Designing a minibinder against Internalin-A, swap by swap

The target is Internalin-A, in a sequence that may be only one domain of the protein. The binder is a 73-residue minibinder, changed by one or two swaps at a time. Every structure and every outcome here is computed by a prediction model, not measured, and real binding may differ.

Target sequence, Internalin-A: MDKFEIRDDENGVGKVLILKGSWSDHVLNYMLSNNIKALRLANSLGFKERDISFISKLTFLKSLEIYVWDATGLKSIESLPQLEVLGLQCKSQQKIDFFELFRFEGFFSYLV
Starting binder sequence: MKRLLMIKYGNKVVIVEYPPSATKDSDLASVYEGLKGEEPEYVKEMTKKEVKEEINQLVSEGRNVKLRKLKPQ

Modelled complex:
């Protein structure tokens, strides 16, 4: 049983997959087959896991949103060479080098 | 040499990076649309190190942080 939802991406990257269960190869194959390049992980939308290191394999991602309070593995974000949008709300002490990710270009915005 | 600007308005902070060849309005259209009807409290130039420290600090505090790369024309 697949636990995800597809929505129009508000960040201009096409469709977004909202993962509501565990990550799996089935989800990966679905994203590849349907050319989905945006992923959303949110506690409020049903994602209950802490470890998000699986994203290091998703080098095709252009948009990633992680609203997982106690997330672990955030350094995996640095492995995403095509990322154009990153949303984070995670209480984490991990240090991330965002400029390696964006290759010297980008507008940054955040909402407090 | 790219410029990094911090623009603070209301409860929002926008950090903008653009190339030396960037000019005013067309390169920043989405940022300016976000500022429509609001006056920025101030604009501050920052180094890459300062920006990395600020973003990581905000994340460590549990704040909502969204970063968006400028798209080529």
């Amino acid at each position: 049983m697949d636990k995800f939802e597809i929505r129009d991406d508000e960040n201009g990257v096409g469709k977004v997959l909202i993962l509501k269960g565990s990550w799996s190869d089935h989800v990966l194959n679905y994203m590849l087959s349907n050319n989905i390049k945006a992923l959303r992980l949110a506690n409020s939308l049903g994602f209950k896991e802490r470890d998000i290191s699986f994203i290091s394999k998703l080098t095709f991602l252009k948009s990633l949103e992680i609203y997982v309070w106690d997330a672990t593995g955030l350094k995996s974000i640095e492995s995403l060479p095509q990322l154009e949008v990153l949303g984070l709300q995670c209480k984490s002490q991990q240090k991330i080098d965002f400029f390696e990710l964006f290759r010297f270009e980008g507008f940054f915005s955040y909402l407090v | 040499m790219k410029r990094l600007l911090m623009i603070k308005y209301g409860n929002k902070v926008v950090i903008v990076e653009y190339p030396p060849s960037a000019t005013k309005d067309s390169d920043l259209a989405s940022v300016y649309e976000g500022l429509k009807g609001e006056e920025p409290e101030y604009v501050k130039e920052m180094t890459k190190k300062e920006v990395k420290e600020e973003i990581n600090q905000l994340v460590s505090e549990g704040r909502n942080v969204k970063l968006r790369k400028l798209k080529p024309q």

The site on the target has three parts. One is a strand running through V85, L86, G87, L88 and Q89, with E65 and Y67 on strands nearby. The second is a short helix, F99 to F102, rich in hydrophobic side chains. The third is a set of loops, including N11, the stretch from C90 to F98, and R103 to E105. The starting binder lays its strand 5 (around V65 to K69) along the target strand, pairing backbone to backbone with L88, L86 and E84. Its helix 1 (around K48 to S60) covers F98, F99 and the neighboring loop, where K52 forms a salt bridge with D97. Its strand 2 pairs with the target's Y110 and F108.

Each variant below is compared with the parent, meaning the best design so far. The starting binder is the first parent.

Variant 1. This variant combines V to L at position 14, on strand 2, with V to A at position 65, on strand 5. Predicted binding is much weaker, and the parent stays. In the parent, V14 makes only marginal contact with the target's F108 and S109, while V65 pairs through its backbone with L88. With both swaps in place, the model no longer settles on a convincing bound arrangement. Alanine is smaller than valine, so lost hydrophobic bulk at 65 may contribute, but the pair cannot be separated here.

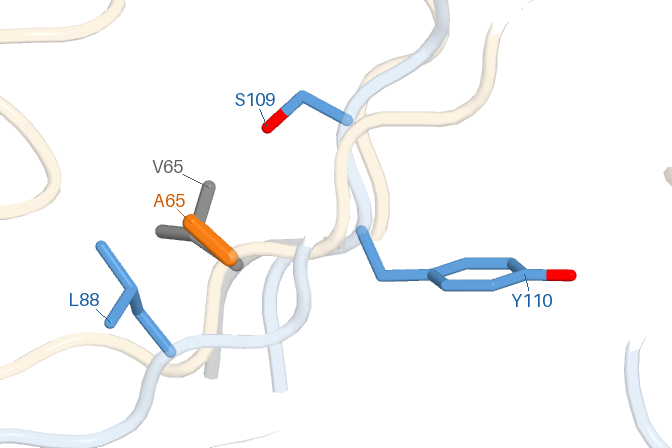
V to A at position 65, near the target's L88, S109 and Y110, with the old side chain in gray, the new one in orange and target residues in blue. In every panel, a dashed line is a polar contact in that particular model; the description keeps to bonds found in a majority of the models.

Variant 2. The swap is S to N at position 26, in a binder loop. It is level with the parent by the score, so the parent stays. Neither serine nor asparagine has a lasting contact with the target. Both are small to medium polar side chains, and exchanging them away from the interface plausibly gives the target little to respond to.

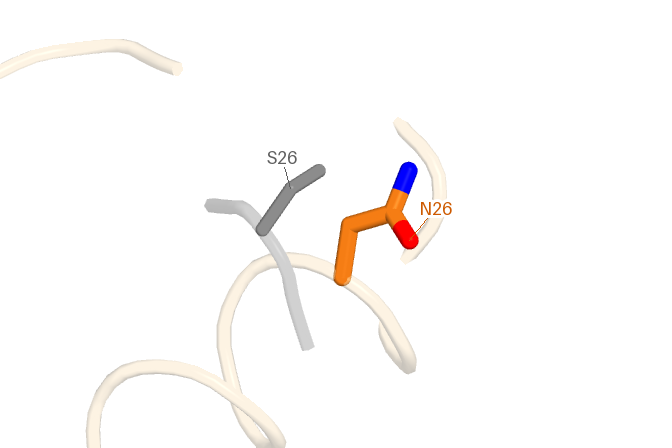
S to N at position 26, with the old binder laid onto the new pose and no target residue close enough to be drawn.

Variant 3. Here V becomes T at position 59, near the end of helix 1. The swap is expected to reduce affinity sharply, and the parent is kept. V59 sits lightly against the target's L88, C90, K91 and S92; with threonine, the model finds no bound pose it trusts. Threonine is close to valine in size but carries a polar hydroxyl, so the likelier problem is lost hydrophobic character rather than lost volume.

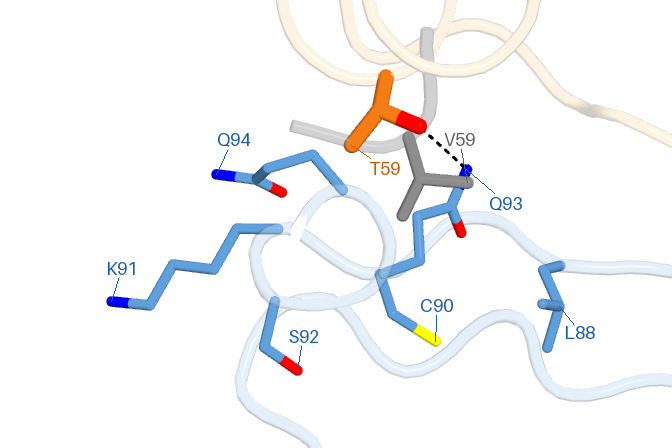
V to T at position 59, near the target's L88, C90, K91, S92, Q93 and Q94.

Variant 4. Two swaps come together: K to L at position 48, at the start of helix 1, and V to A at position 65. The pair is far inferior to the parent by the score and is not carried forward. K48 packs against the target's F99 and F104, and V65 pairs through its backbone with L88. Neither contact can be relied on in the variant, whose pose is uncertain. V65A has now appeared in two poor pairs, which makes it a suspect, though no variant tests it alone.

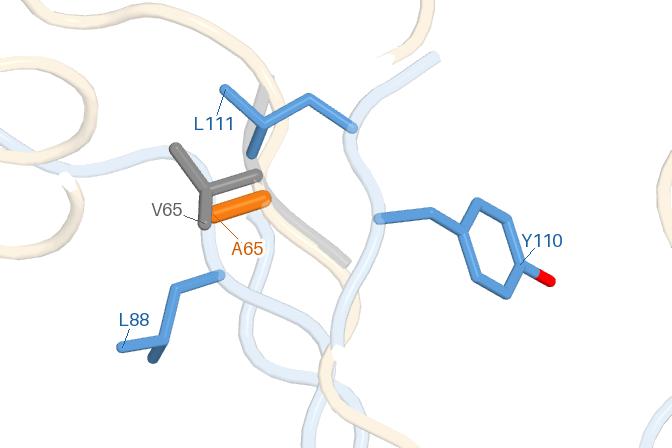
V to A at position 65, near the target's L88, Y110 and L111.

Variant 5. This one joins K to L at position 2, in a loop near the binder's start, with V to L at position 59. Predicted affinity is about the same, and the parent stays. The K2 side chain had hydrogen-bonded to the backbone of F104 and packed on that residue; L2 has no lasting contact. Meanwhile L59 packs on L88 and S92, and the N56 side chain trades its hydrogen bond to the backbone of I96 for new ones to S92 and to the backbones of Q93 and Q94. The gains and losses may roughly cancel, with leucine keeping position 59 hydrophobic.

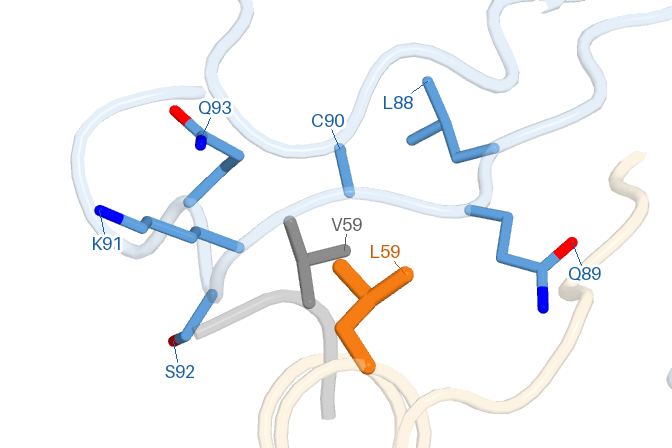
V to L at position 59, near the target's L88, Q89, C90, K91, S92 and Q93.

Variant 6. On strand 2, E becomes Y at position 17. This makes no real difference to predicted binding, so the parent remains. E17 only grazes a group of target residues from F99 to F108. Y17 packs more firmly on F99, as an aromatic side chain can against phenylalanine, yet the extra contact brings no predicted benefit. The contacts don't explain why.

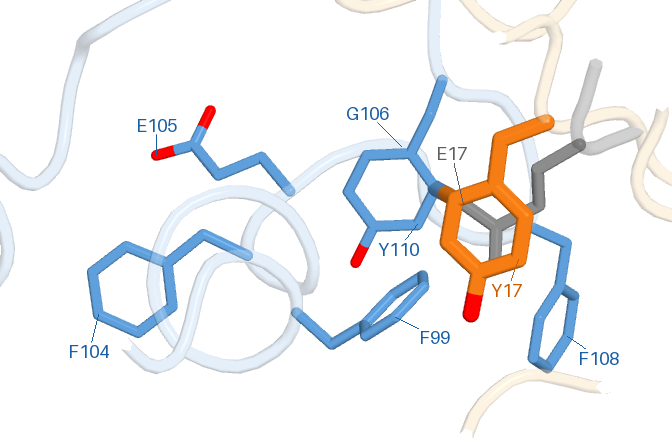
E to Y at position 17, near the target's F99, F104, E105, G106, F108 and Y110.

Variant 7. The swaps are L to F at position 28, on strand 3, and L to F at position 70, in the loop after strand 5. By the score the result is a near tie, and the parent stays. Position 28 lacks a steady target contact before and after. At position 70, leucine packs on G106 and phenylalanine packs on F108 instead. One hydrophobic contact replaces another, which may be why so little changes.

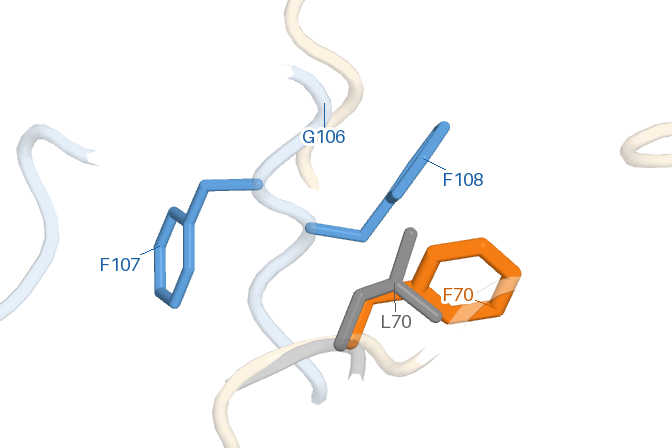
L to F at position 70, near the target's G106, F107 and F108.

Variant 8. At position 48, on helix 1, K becomes E. The charge reversal leaves predicted affinity roughly where it was, and the parent is retained. K48 packs on F99 and F104; E48 keeps F99 but loses F104. Phenylalanine side chains carry no charge, so the sign of the charge facing them may matter little.

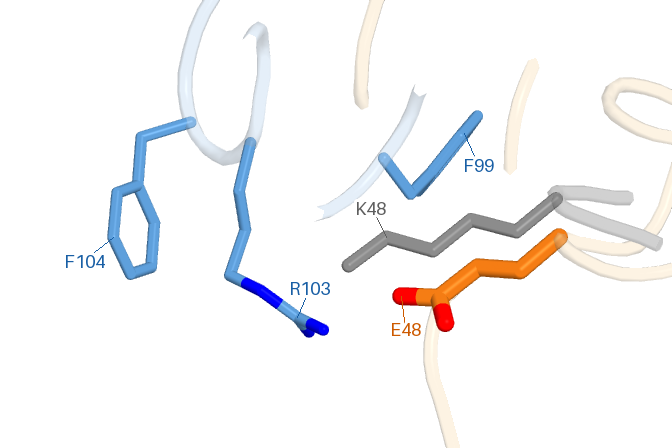
K to E at position 48, near the target's F99, R103 and F104.

Variant 9. Position 17 is tried again, this time with E to R. Predicted binding is neither clearly stronger nor clearly weaker, and the parent stays. The glutamate's light touches, spread from F99 to F108, narrow to equally light ones with R103, E105 and G106. Since neither side chain is firmly engaged, even a reversed charge may have little leverage here.

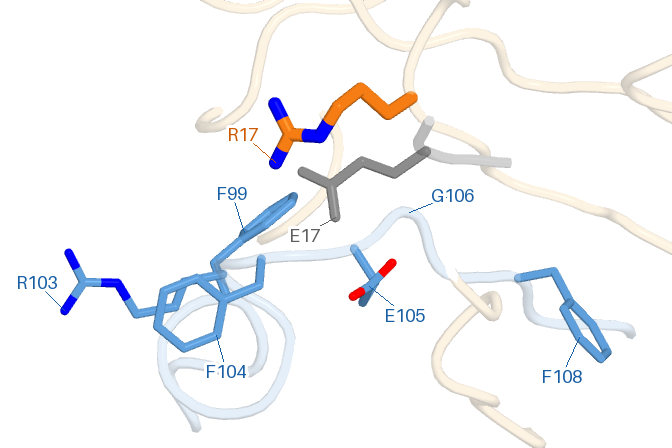
E to R at position 17, near the target's F99, R103, F104, E105, G106 and F108.

Variant 10. V becomes T at position 65, on strand 5, with no other swap. The variant is inferior by the score, and the parent is kept. The backbone pairing with L88 survives. Elsewhere, V13 and I15 on strand 2 gain backbone pairings with V112 and Y110, and V14 packs on L111. Those gains do not rescue the prediction. With the pairing at 65 intact, the polar hydroxyl on an otherwise similar side chain is a plausible cause.

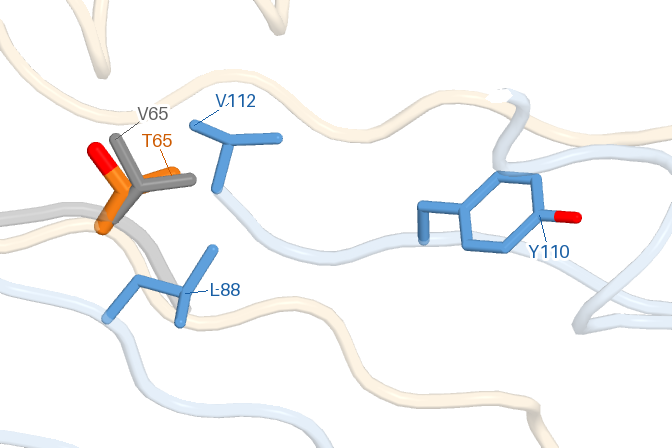
V to T at position 65, near the target's L88, Y110 and V112.

Variant 11. In the loop before strand 3, D becomes N at position 27. Expected affinity is essentially unchanged, so the parent stays. Neither side chain holds a steady contact with the target. The swap removes a negative charge, but with no partner engaged, that charge probably contributes little to binding.

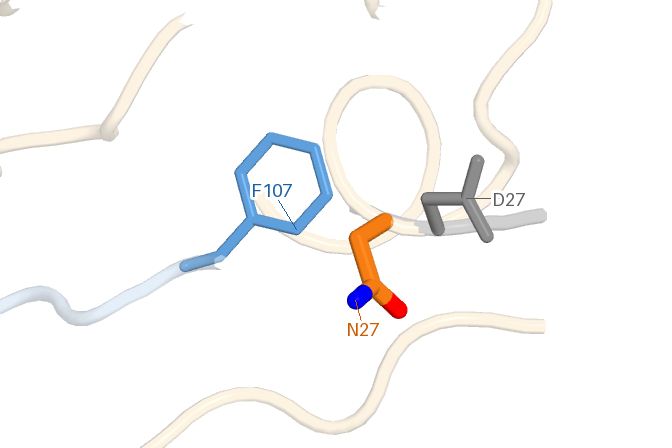
D to N at position 27, near the target's F107.

Variant 12. Two helix 1 swaps are paired: V to K at position 51 and S to L at position 60. Together they are expected to reduce affinity, and the parent is retained. V51 packs on F99, while S60 lightly touches K91, S92 and Q93. The variant has no dependable pose in which to trace either contact. Putting a charged lysine where valine meets phenylalanine is a plausible cost, but the leucine at 60 could also be responsible.

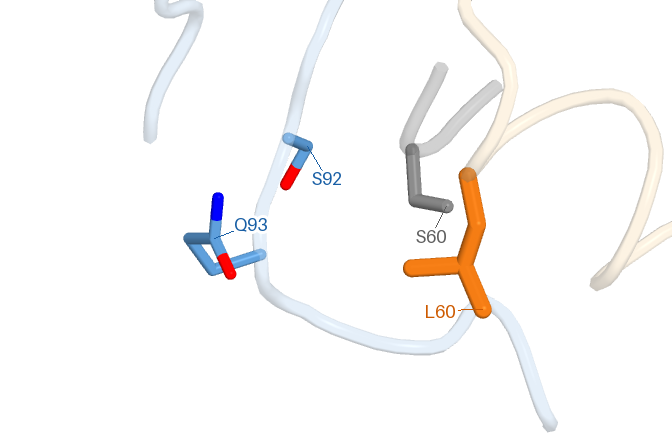
S to L at position 60, near the target's S92 and Q93.

Variant 13. This variant carries L to W at position 28 and K to Y at position 71, in the loop near the binder's end. It scores about level with the parent, which stays. Position 28 still has no lasting contact. K71 gives up its salt bridge with E84, and Y71 only brushes E105; L67 also stops packing on L86. Salt bridges near water are often worth little, which may be why this loss shows so faintly.

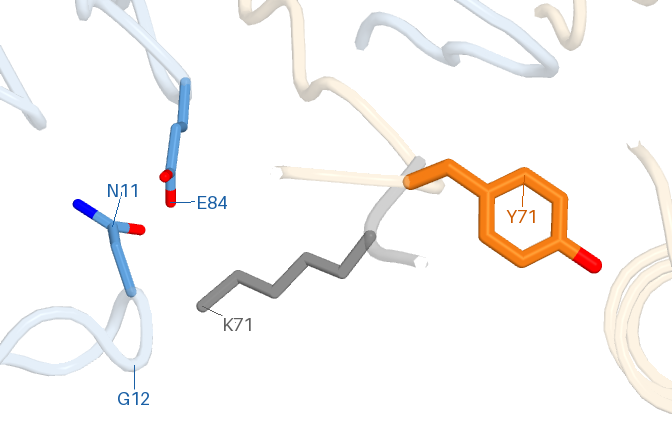
K to Y at position 71, near the target's N11, G12 and E84.

Variant 14. On strand 3, L becomes K at position 35. Predicted binding is far stronger, and this variant becomes the new parent, carrying L35K forward. Neither the old leucine nor the new lysine has a steady contact with the target. The whole pose shifts, however, and elsewhere R3 packs on F104, L5 on F102 and V59 on L88. These new contacts accompany the improvement, but nothing at position 35 itself explains it.

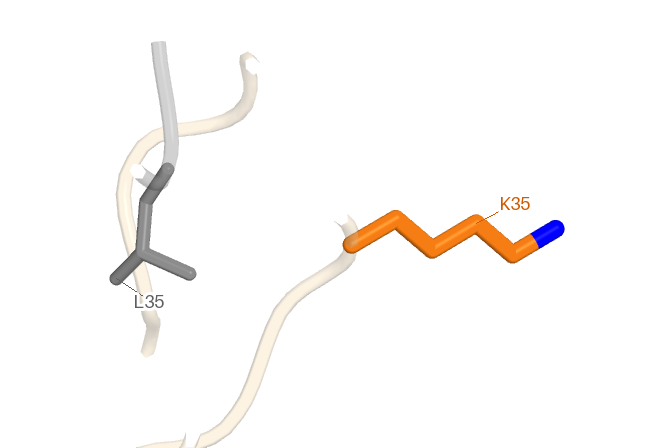
L to K at position 35, with the old binder laid onto the new pose and no target residue close enough to be drawn.

Variant 15. The swaps are Y to L at position 18, on strand 2, and A to N at position 22, in the following loop. Predicted affinity holds about steady, so the L35K parent stays. Y18 packs on F104, while L18 packs on F99; N22 adds only a slight touch on E105. L5, N56 and K66 gain packing on F104, F98 and G87, and K69 loses its packing on E84. Leucine remains hydrophobic at 18, which may help it find another phenylalanine.

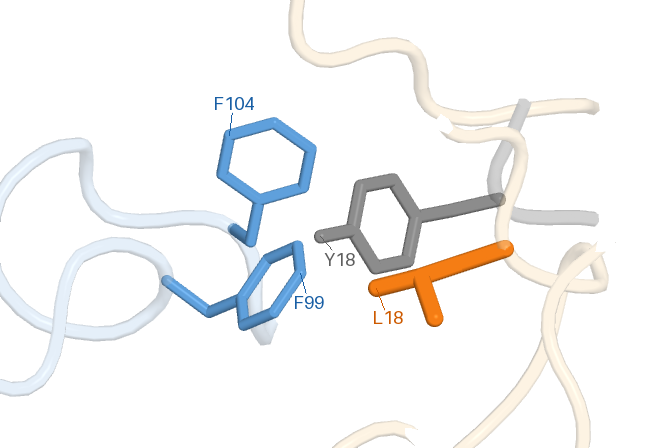
Y to L at position 18, near the target's F99 and F104.

Variant 16. Here T becomes I at position 23, and N becomes S at position 64, just before strand 5. The score barely separates the pair from the parent, which is kept. T23 loses its light touches on E105 and F107. S64 still packs on Q89, as N64 did. The pose shifts and R3 no longer packs on F104. Serine is smaller than asparagine but also polar, which may be enough beside a glutamine.

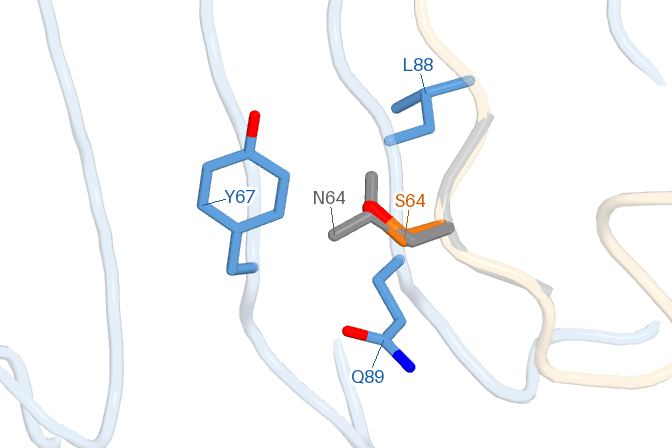
N to S at position 64, near the target's Y67, L88 and Q89.

Variant 17. This variant joins L to Q at position 4, on strand 1, with K to L at position 48, on helix 1. It is superior to the parent by the score and becomes the new parent, so L4Q and K48L join L35K. Q4 merely grazes F104, where L4 had no steady contact. At 48, lysine's packing on F99 gives way to leucine's packing on F102. V51 and Y18 now pack on F102 too, and the Y18 side chain hydrogen-bonds to its backbone. In exchange, L67 and K69 leave F102, and K52 no longer packs on D97. A hydrophobic leucine facing phenylalanine is a reasonable explanation, but the two swaps were not separated.

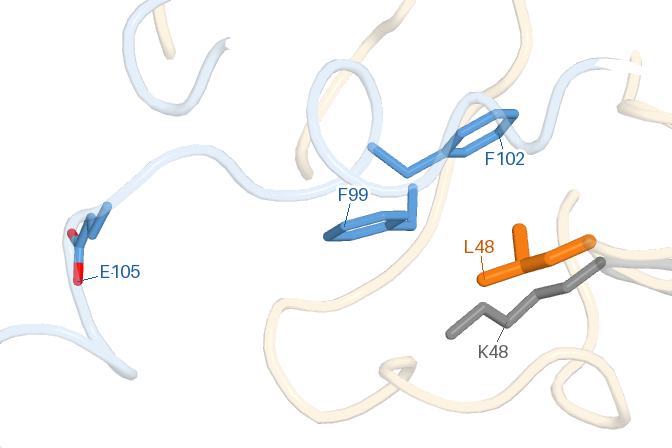
K to L at position 48, near the target's F99, F102 and E105.

Variant 18. On strand 5, L becomes Y at position 67. Predicted binding is much weaker, and the parent stands. L67 pairs through its backbone with L86 and packs on L86, F98 and L101. Y67 keeps the pairing and the first two packing contacts but loses L101. N56 also stops packing on I96, the K69 side chain loses its hydrogen bond to the backbone of L83, and R3 moves from F104 to E105. Tyrosine is bulkier and more polar than leucine, so it may suit this hydrophobic spot poorly.

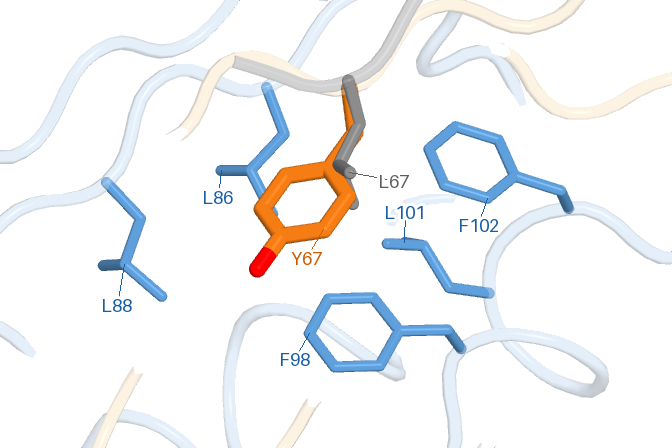
L to Y at position 67, near the target's L86, L88, F98, L101 and F102.

The best design overall is variant 17, with L4Q, L35K and K48L. Its predicted binding is far stronger than the starting binder's.

Final binder sequence: MKRQLMIKYGNKVVIVEYPPSATKDSDLASVYEGKKGEEPEYVKEMTLKEVKEEINQLVSEGRNVKLRKLKPQ

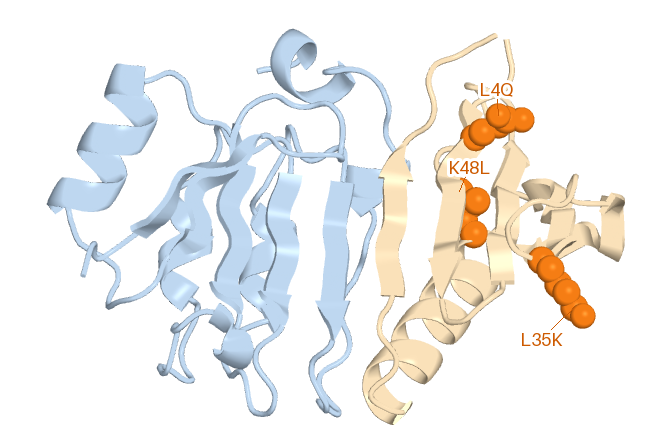
The whole final complex, with the target in pale blue, the binder in pale orange and the side chains that differ from the start as orange spheres.

What this target wants from a binder

The predictions favor a strand that pairs with the target's E84, L86 and L88, carrying hydrophobic side chains at the right places. Position 65 favors valine: threonine alone is predicted to weaken binding even with the pairing kept, and alanine appears only in poor pairs. Position 67 favors leucine, which meets L86, F98 and L101; tyrosine there is predicted to be costly.

The second need is a helix with a hydrophobic face toward F98, F99 and F102. Position 59 should stay aliphatic, since leucine is tolerated in a pair but threonine is not. Valine looks right at 51, although the evidence against lysine comes from a double swap. Position 48 is more flexible: lysine and glutamate score alike, and leucine appears in both a poor pair and the best design, so its value depends on its company.

Around this core, polar and charged side chains have specific partners. In the final model, K52 forms a salt bridge with D97, K66 does so with E65, and N56 hydrogen-bonds to the backbone of I96. None of these was swapped, so their importance is inferred from contacts alone. D25 sits near D97 with the same charge, a possible weak point that was not tested.

The loop positions 26 and 27 and the strand position 17 tolerate change in these predictions, as do 28, 70 and 71 in the pairs tried. Position 35 is the caution: a residue with no steady target contact can still coincide with a large predicted gain. The main thing to avoid is placing polar groups where the binder's strand 5 and helix meet the target's hydrophobic residues.